Minibinder mutants against a zinc-ribbon domain protein, worked through one at a time

The target is a transposase zinc-ribbon domain-containing protein from Reyranella soli, and the binder is a 65-residue minibinder.

Target sequence: MEQELNRRTREALAMFADEVSAHRYLERVLWPDGVRCPRCRSGSRVRKLNGASTRAGTYKCYGCRKMFSLLHGTVMSSSHVPAHKWLQAIYLTDGGTRPMRPYHLHRILDVSFKTASSMMRRICEE
Starting binder sequence: MKSKREQLLEILAEINPKQAKKAKDMPLEEIIFAIKILILQLSYSDSEKAREYKKLLKEIKREEN

In silico complex, binder last:
């Protein structure tokens, strides 16, 4: 029981260890054929922005002249919780023989209890 | 009668057809995880449809045959 939770926790922390790992995974899931602008849907005029002042996962569409993020259109785009912690939460809240509790989750993710509760509500929705 | 895998791939295909094509050989649990992420994306733009997929996902996971 605790042994399985410890294993799943280690897997979540390893698979989504940082924002780079998280964004790479999300790119694979959301854009299996490559990045596309959410407005014009073209891939040919889109560039990933890598500047020091640019948040990771930011792109610019030169057809629409607007920036967009990997998180656009997700609940994660309106949250200041990093994407890798969101992916860890999603992985942990659906697994195992016991339901995840906000008390346990907030300690695993190192976020406030209120934040963990809010994340679980959005992920599980009753 | 459709298998659990077939039902999950149909959901994935409705949400993201190109991801469904790549998912044909994925472990079942990875398909479920991908669907959950795509449902979260959908929740922002179409909460009613996302709720329908969440309900359907729960029903499929409950099938143990």

Every structure and every better-or-worse call below is computed; nothing here has been tested at the bench.

1. The first mutant carries K to F at position 58, in the binder's helix 4. Predicted binding is essentially unchanged, so the starting sequence remains the best design so far. The original lysine only grazes the target's C124, and the phenylalanine finds no lasting contact at all. With so little resting on this side chain, swapping a charged residue for an aromatic one probably has little to act on.

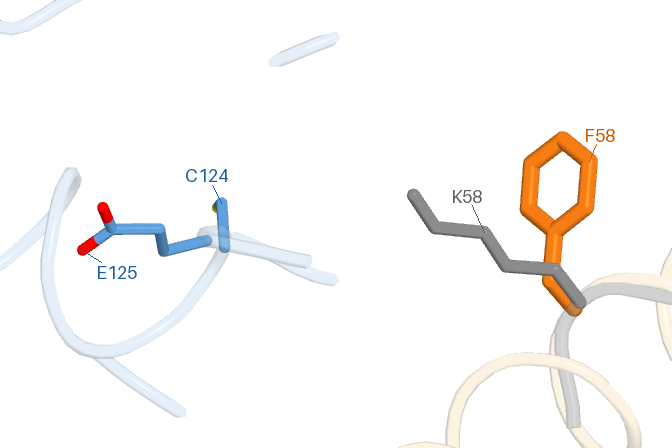
Close-up of K to F at position 58, with the old side chain in gray, the new one in orange and target residues C124 and E125 in blue. Only one of the repeated predictions is pictured each time, with dashes for its possible hydrogen bonds; some don't hold up in repeat predictions, and the text doesn't count them.

2. Next comes Q to R at position 41, in helix 3. This mutant ranks better, and R41 is carried forward in the new best design. The glutamine sits against the target's T74. The arginine reaches L30 instead, packing there and hydrogen-bonding to that residue's backbone, while the binder's I37 also picks up contact with L30. A longer side chain that can both pack and hydrogen-bond is a likely reason for the gain.

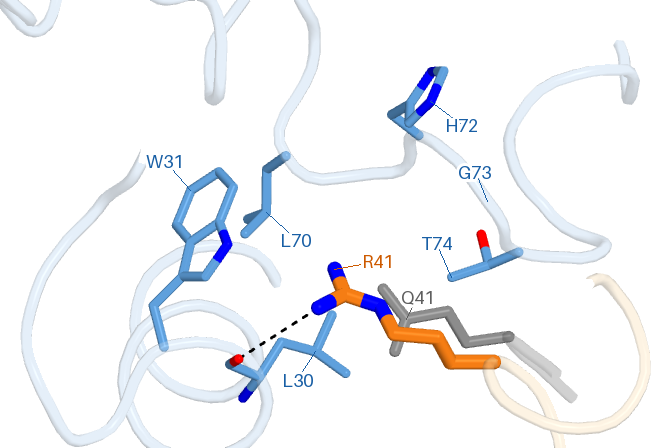
Close-up of Q to R at position 41, with target residues L30, W31, H72 and T74 among those drawn.

3. This mutant has two mutations: N to Y at position 16, in a binder loop, and R to E at position 41. Computed binding goes down, and the best design so far stays as it was. Y16 contacts the target's L30 and P32 and hydrogen-bonds to the backbone of L30. The binder's E41 still touches L30 and forms a salt bridge with the target's own R41, but it gives up the hydrogen bond that the binder's arginine made to L30. I37 also loses I90. New contacts evidently don't guarantee a better rank, and the pair can't be separated here.

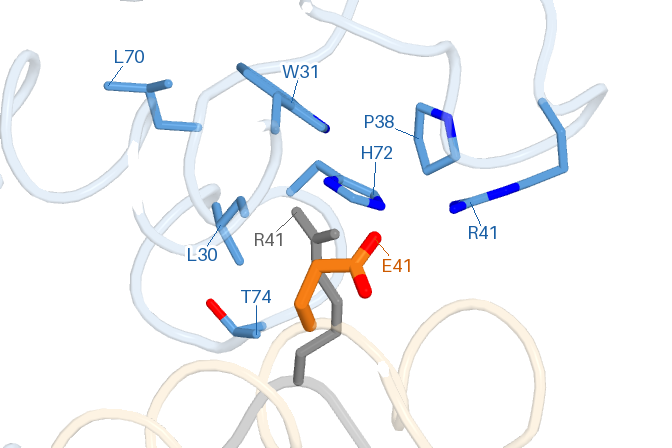
Close-up of R to E at binder position 41, with target residues L30, R41 and T74 among those drawn.

4. Here the mutation is I to K at position 32, in helix 3. The modelled interaction is about as strong as before, so nothing is carried forward. Neither the isoleucine nor the lysine holds a steady contact with the target. A positive charge is at least tolerated at this position, which fits a side chain that isn't buried against the target.

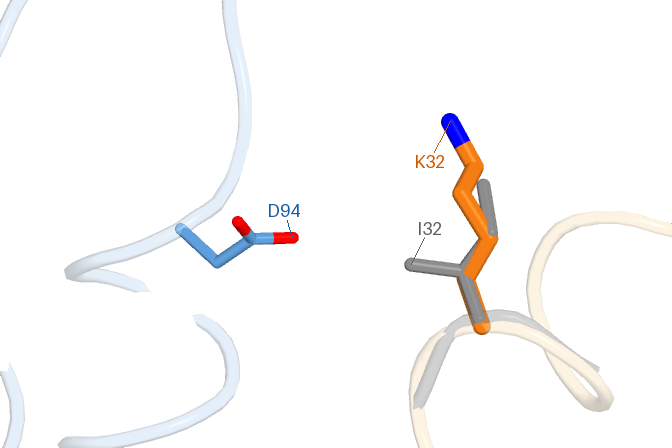
Close-up of I to K at position 32, with target residue D94 drawn.

5. L to F at position 40, again in helix 3, is a swap of one nonpolar side chain for a larger aromatic one. It ranks level with the best design so far, which is kept. The leucine packs on the target's I90; the phenylalanine spreads over V75, M76, W86, I90 and I123. Against that, I37 loses its contact with L30. The lost contact may offset some of the added nonpolar surface, though the contacts don't settle it.

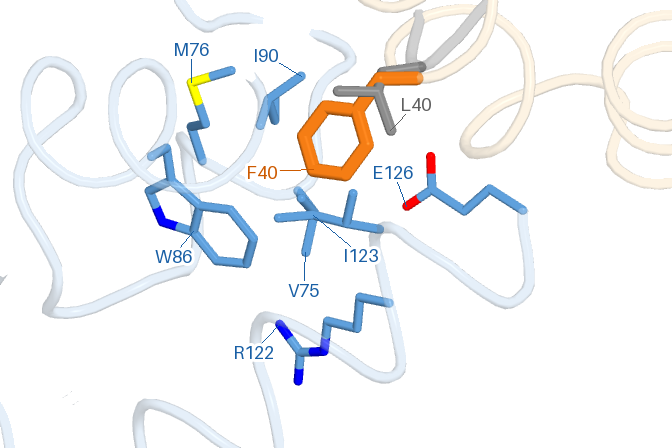
Close-up of L to F at position 40, with target residues V75, M76, W86, I90 and I123 among those drawn.

6. Two mutations in helix 4 arrive together: E to K at position 52 and K to R at position 54. Predicted binding is improved, and both are carried forward. K52 has no steady target contact, and neither did the glutamate before it. R54 keeps the lysine's hydrogen bond to the backbone of E125 and now packs on that residue too. I37 shifts as well, gaining Y25, L26 and L87 while losing I90. The contacts point towards the arginine, but the two mutations weren't tried apart, so the credit stays shared.

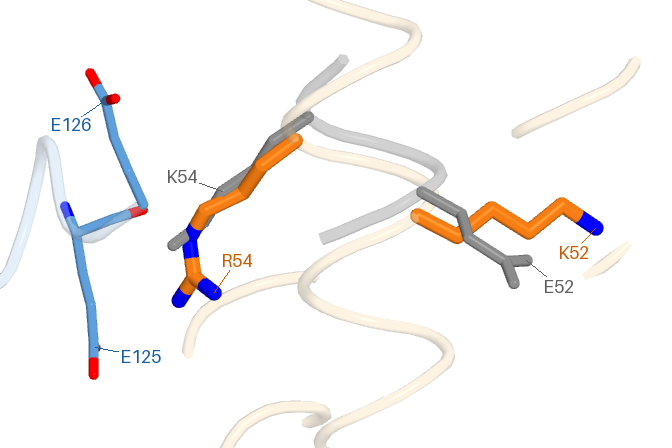
Close-up of E to K at position 52 and K to R at position 54, with target residues E125 and E126 drawn.

7. Q to V at position 19 changes a polar side chain in helix 2 to a nonpolar one. The mutant ranks worse and is dropped. The glutamine hydrogen-bonds to the backbone of the target's V29 and rests against P32; the valine keeps only the P32 contact. The binder's K18 gains a salt bridge with D33, yet that doesn't rescue the rank. Losing the hydrogen bond is the plainest explanation, since valine's side chain can't make one.

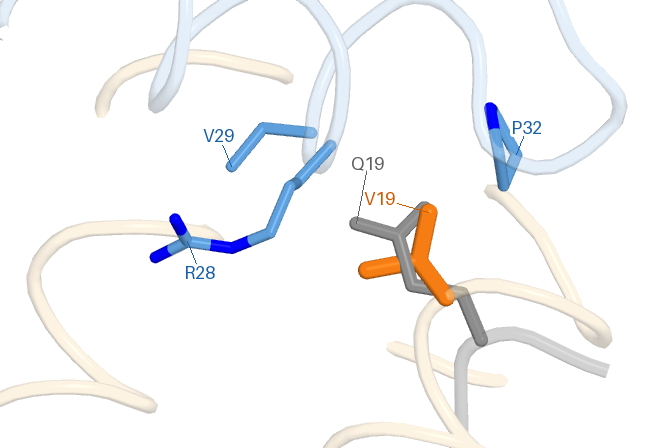
Close-up of Q to V at position 19, with target residues R28, V29 and P32 drawn.

8. At position 44, in helix 3, the mutation is Y to V. By prediction, binding is far stronger, and V44 joins the best design so far. The tyrosine touches only G73 on the target, whereas the valine packs on G73, T74 and V75. Nearby, L40 now pairs backbone to backbone with V75 and reaches M76, and R54 hydrogen-bonds to the backbone of R122. A smaller, nonpolar side chain probably lets the two chains sit closer here.

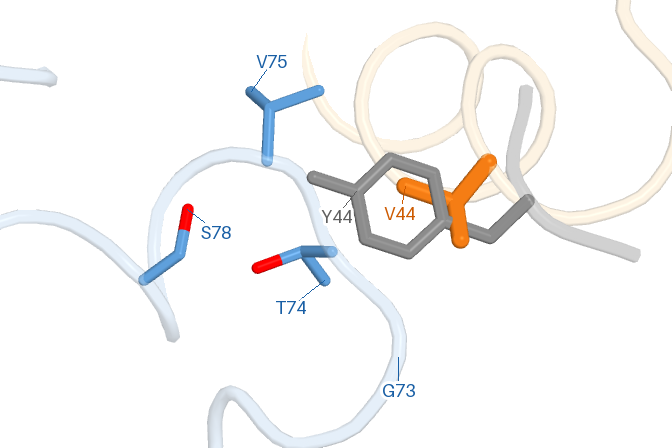
Close-up of Y to V at position 44, with target residues G73, T74, V75 and S78 drawn.

9. K to A at position 61, in helix 4, removes a charged side chain. There is no real change in predicted binding, and the lysine stays. K61 forms a salt bridge with the target's D94, and the alanine makes no steady contact. That salt bridge therefore seems to add little in the model, perhaps because the binder's K36 already pairs with the same aspartate.

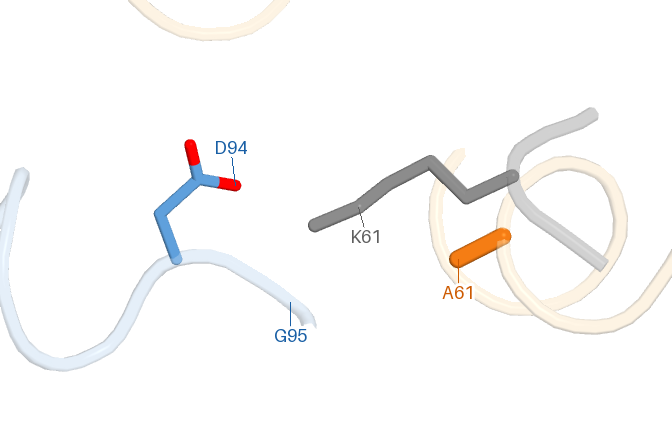
Close-up of K to A at position 61, with target residues D94 and G95 drawn.

10. This mutant combines I to L at position 15, in helix 1, with K to M at position 36, in helix 3. The modelled interaction gets much weaker, and both are discarded. Residue 15 has no steady target contact in either form. M36 keeps I90 and packs on D94 and G95, but loses the lysine's salt bridge with D94. Further off, Q19 loses its hydrogen bond to V29, and I37 and L38 both lose L30. Which mutation is responsible can't be read from this pair.

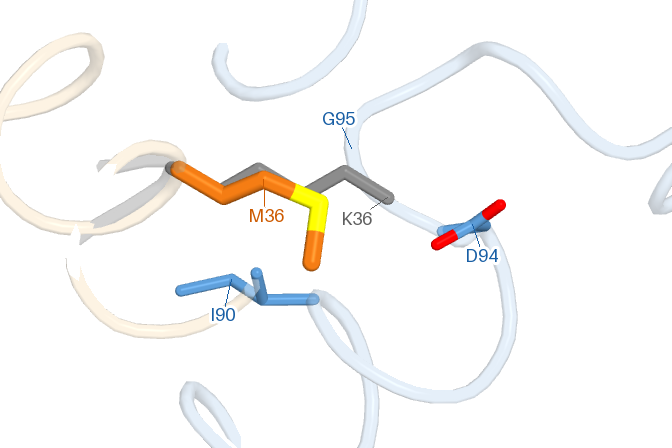
Close-up of K to M at position 36, with target residues I90, D94 and G95 drawn.

11. Q to V at position 19 returns, this time in the design that carries V44. Computed binding goes down again, so glutamine is retained. As before, the valine packs on P32 but lacks the hydrogen bond to the backbone of V29, and K18 gains its salt bridge with D33. Contacts from A34 to V29 and from L38 to L30 also disappear. The same result in two backgrounds strengthens the inference that a polar side chain matters here.

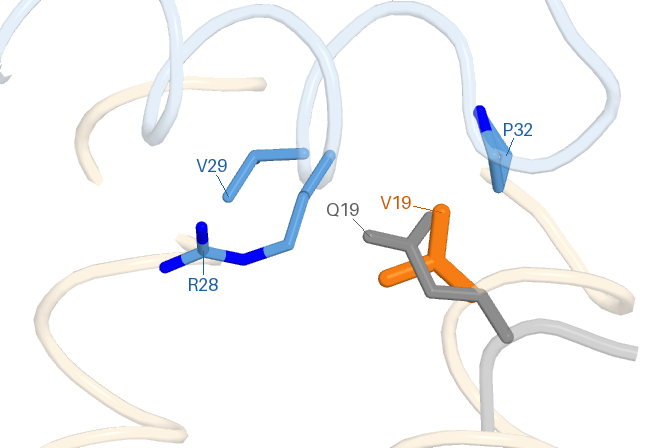
Close-up of Q to V at position 19 in the later background, with target residues R28, V29 and P32 drawn.

12. K to M at position 36 is now tried alone. It ranks about the same as the best design so far, which doesn't change. The methionine again trades the D94 salt bridge for packing on I90, D94 and G95, while R54 loses contacts with R122 and E125. Packing may compensate for the missing charge pair. The large drop in mutant 10 therefore isn't explained by this mutation alone; it needs I to L at position 15, by itself or in combination.

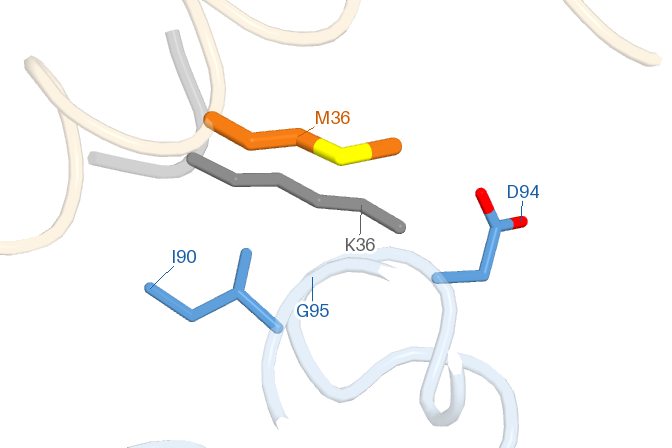
Close-up of K to M at position 36 on its own, with target residues I90, D94 and G95 drawn.

13. Two mutations again: L to M at position 38, in helix 3, and R to K at position 54. Predicted binding is much reduced, and neither is kept. M38 holds V29 but loses L30. K54 keeps one backbone hydrogen bond, to E125, where the arginine also reached the backbones of R122 and I123. Q19's hydrogen bond to V29 goes too. Arginine can form more hydrogen bonds than lysine, which may contribute, but the share owed to each mutation is unknown.

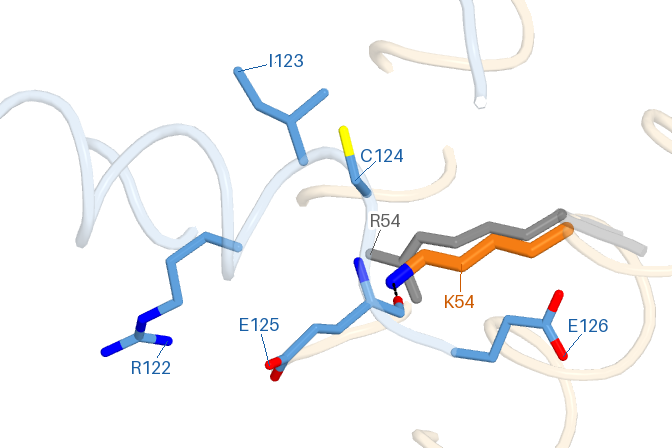
Close-up of R to K at position 54, with target residues R122, I123, C124, E125 and E126 drawn.

14. E to A at position 29 and I to K at position 32 are both in helix 3. Together they leave predicted binding where it was, and the best design so far stands. Residue 29 has no steady target contact before or after. K32 forms a salt bridge with D94, but K61 loses its own with that residue. One lysine seems simply to replace another at the same aspartate, which fits the flat result.

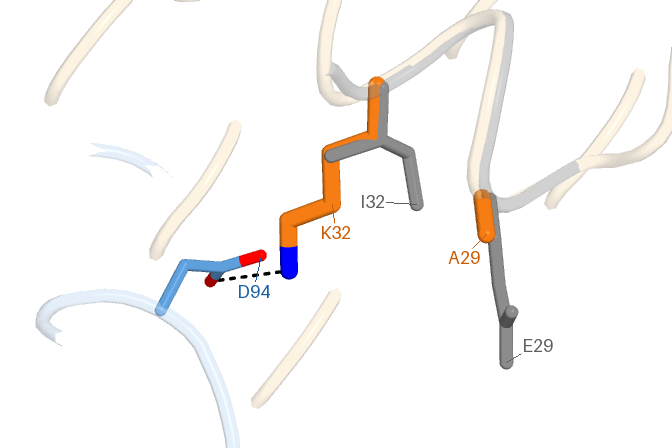
Close-up of E to A at position 29 and I to K at position 32, with target residue D94 drawn.

15. Position 61 comes up again, now as K to I. This mutant ranks worse, and the lysine remains. The isoleucine barely meets D94, and contacts from L38 to L30 and from L40 to M76 and I123 are lost. Since alanine was tolerated here, the missing salt bridge alone is a poor explanation; a bulkier nonpolar side chain beside an aspartate may be the less suitable feature.

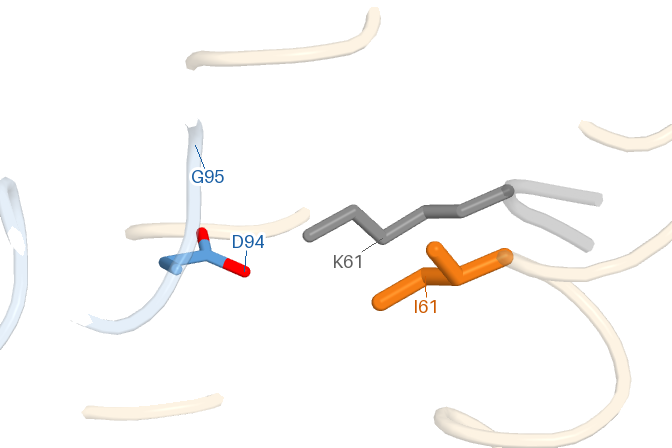
Close-up of K to I at position 61, with target residues D94 and G95 drawn.

16. N to M at position 16 and R to W at position 41 are tried as a pair. Computed binding falls sharply, so both are rejected. M16 swaps a hydrogen bond to D33 for packing on L30 and P32. W41 touches more of the target, including L26, L71 and M76, but loses the arginine's hydrogen bond to L30. Q19 loses its bond to V29, and I37 and L38 leave L30. The bulky tryptophan may disturb its neighbors, though the pair leaves that uncertain.

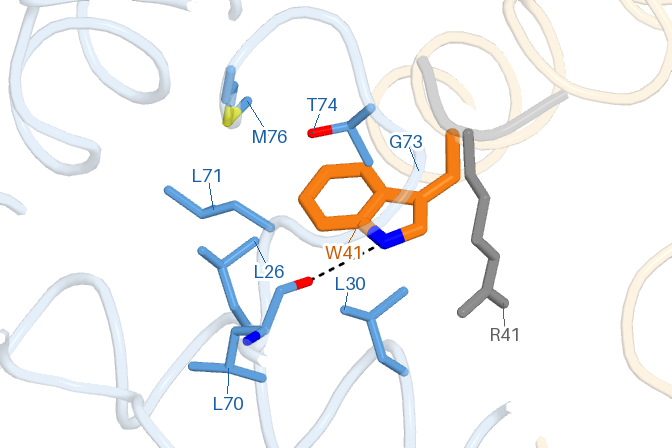
Close-up of R to W at position 41, with target residues L26, L30, L71, T74 and M76 among those drawn.

17. The last mutant has K to M at position 22, in helix 2. Its predicted binding matches that of the best design so far, which is left as it is. The lysine hydrogen-bonds to the backbone of P32, and the methionine makes no steady contact. K18 gains a salt bridge with D33, which might make up for the loss.

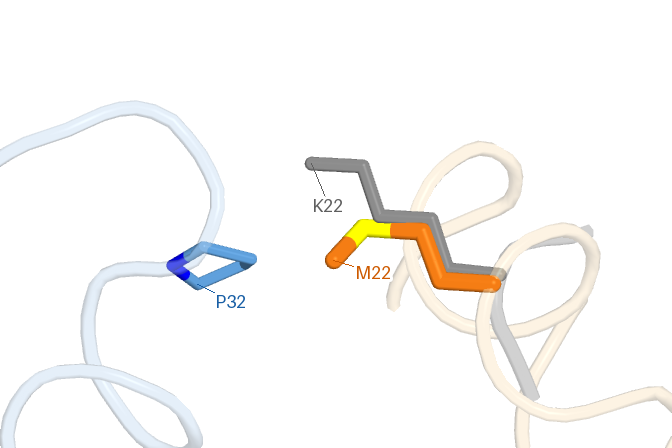
Close-up of K to M at position 22, with target residue P32 drawn.

The overall best is therefore the design from mutant 8, carrying R41, K52, R54 and V44, and it is predicted to bind far better than the start.

Final binder sequence: MKSKREQLLEILAEINPKQAKKAKDMPLEEIIFAIKILILRLSVSDSEKARKYRKLLKEIKREEN

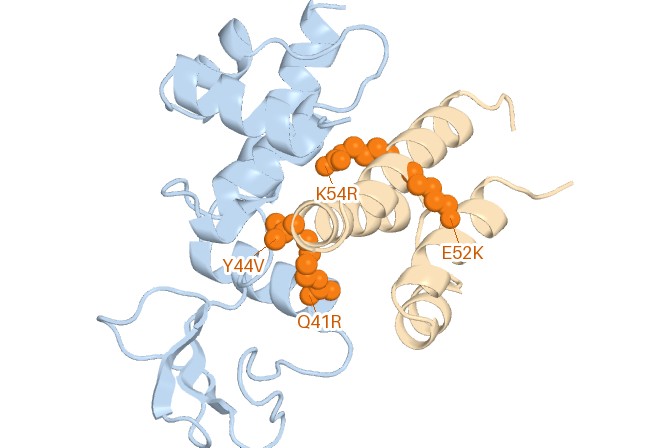
The whole final complex, with the target in pale blue, the binder in pale orange and the side chains that differ from the start as orange spheres.

What does this target want from a binder? The predictions favor a helix 3 with a nonpolar face: F33, I37, L38 and L40 cover target residues such as Y25, V29, L30, V75, L87 and I90. Position 40 also accepts phenylalanine. At position 44, a small nonpolar valine is favored over tyrosine beside G73, T74 and V75, the clearest large gain from a single mutation.

Around that face, side chains that hydrogen-bond to the target's backbone look valuable. Glutamine at 19 is preferred to valine in both tests. Arginine at 41 beats glutamine; glutamate and tryptophan fared worse there, but only alongside changes at position 16. Arginine at 54 looks better than lysine, with the same caution about paired mutations.

Near D94, single charges seem replaceable: methionine at 36 and alanine at 61 are tolerated, while isoleucine at 61 is not favored. Positions 22, 32 and 58 are also forgiving in the mutants tried. The things to avoid are giving up backbone hydrogen bonds for nonpolar bulk at 19, and assuming that more contacts must mean stronger predicted binding.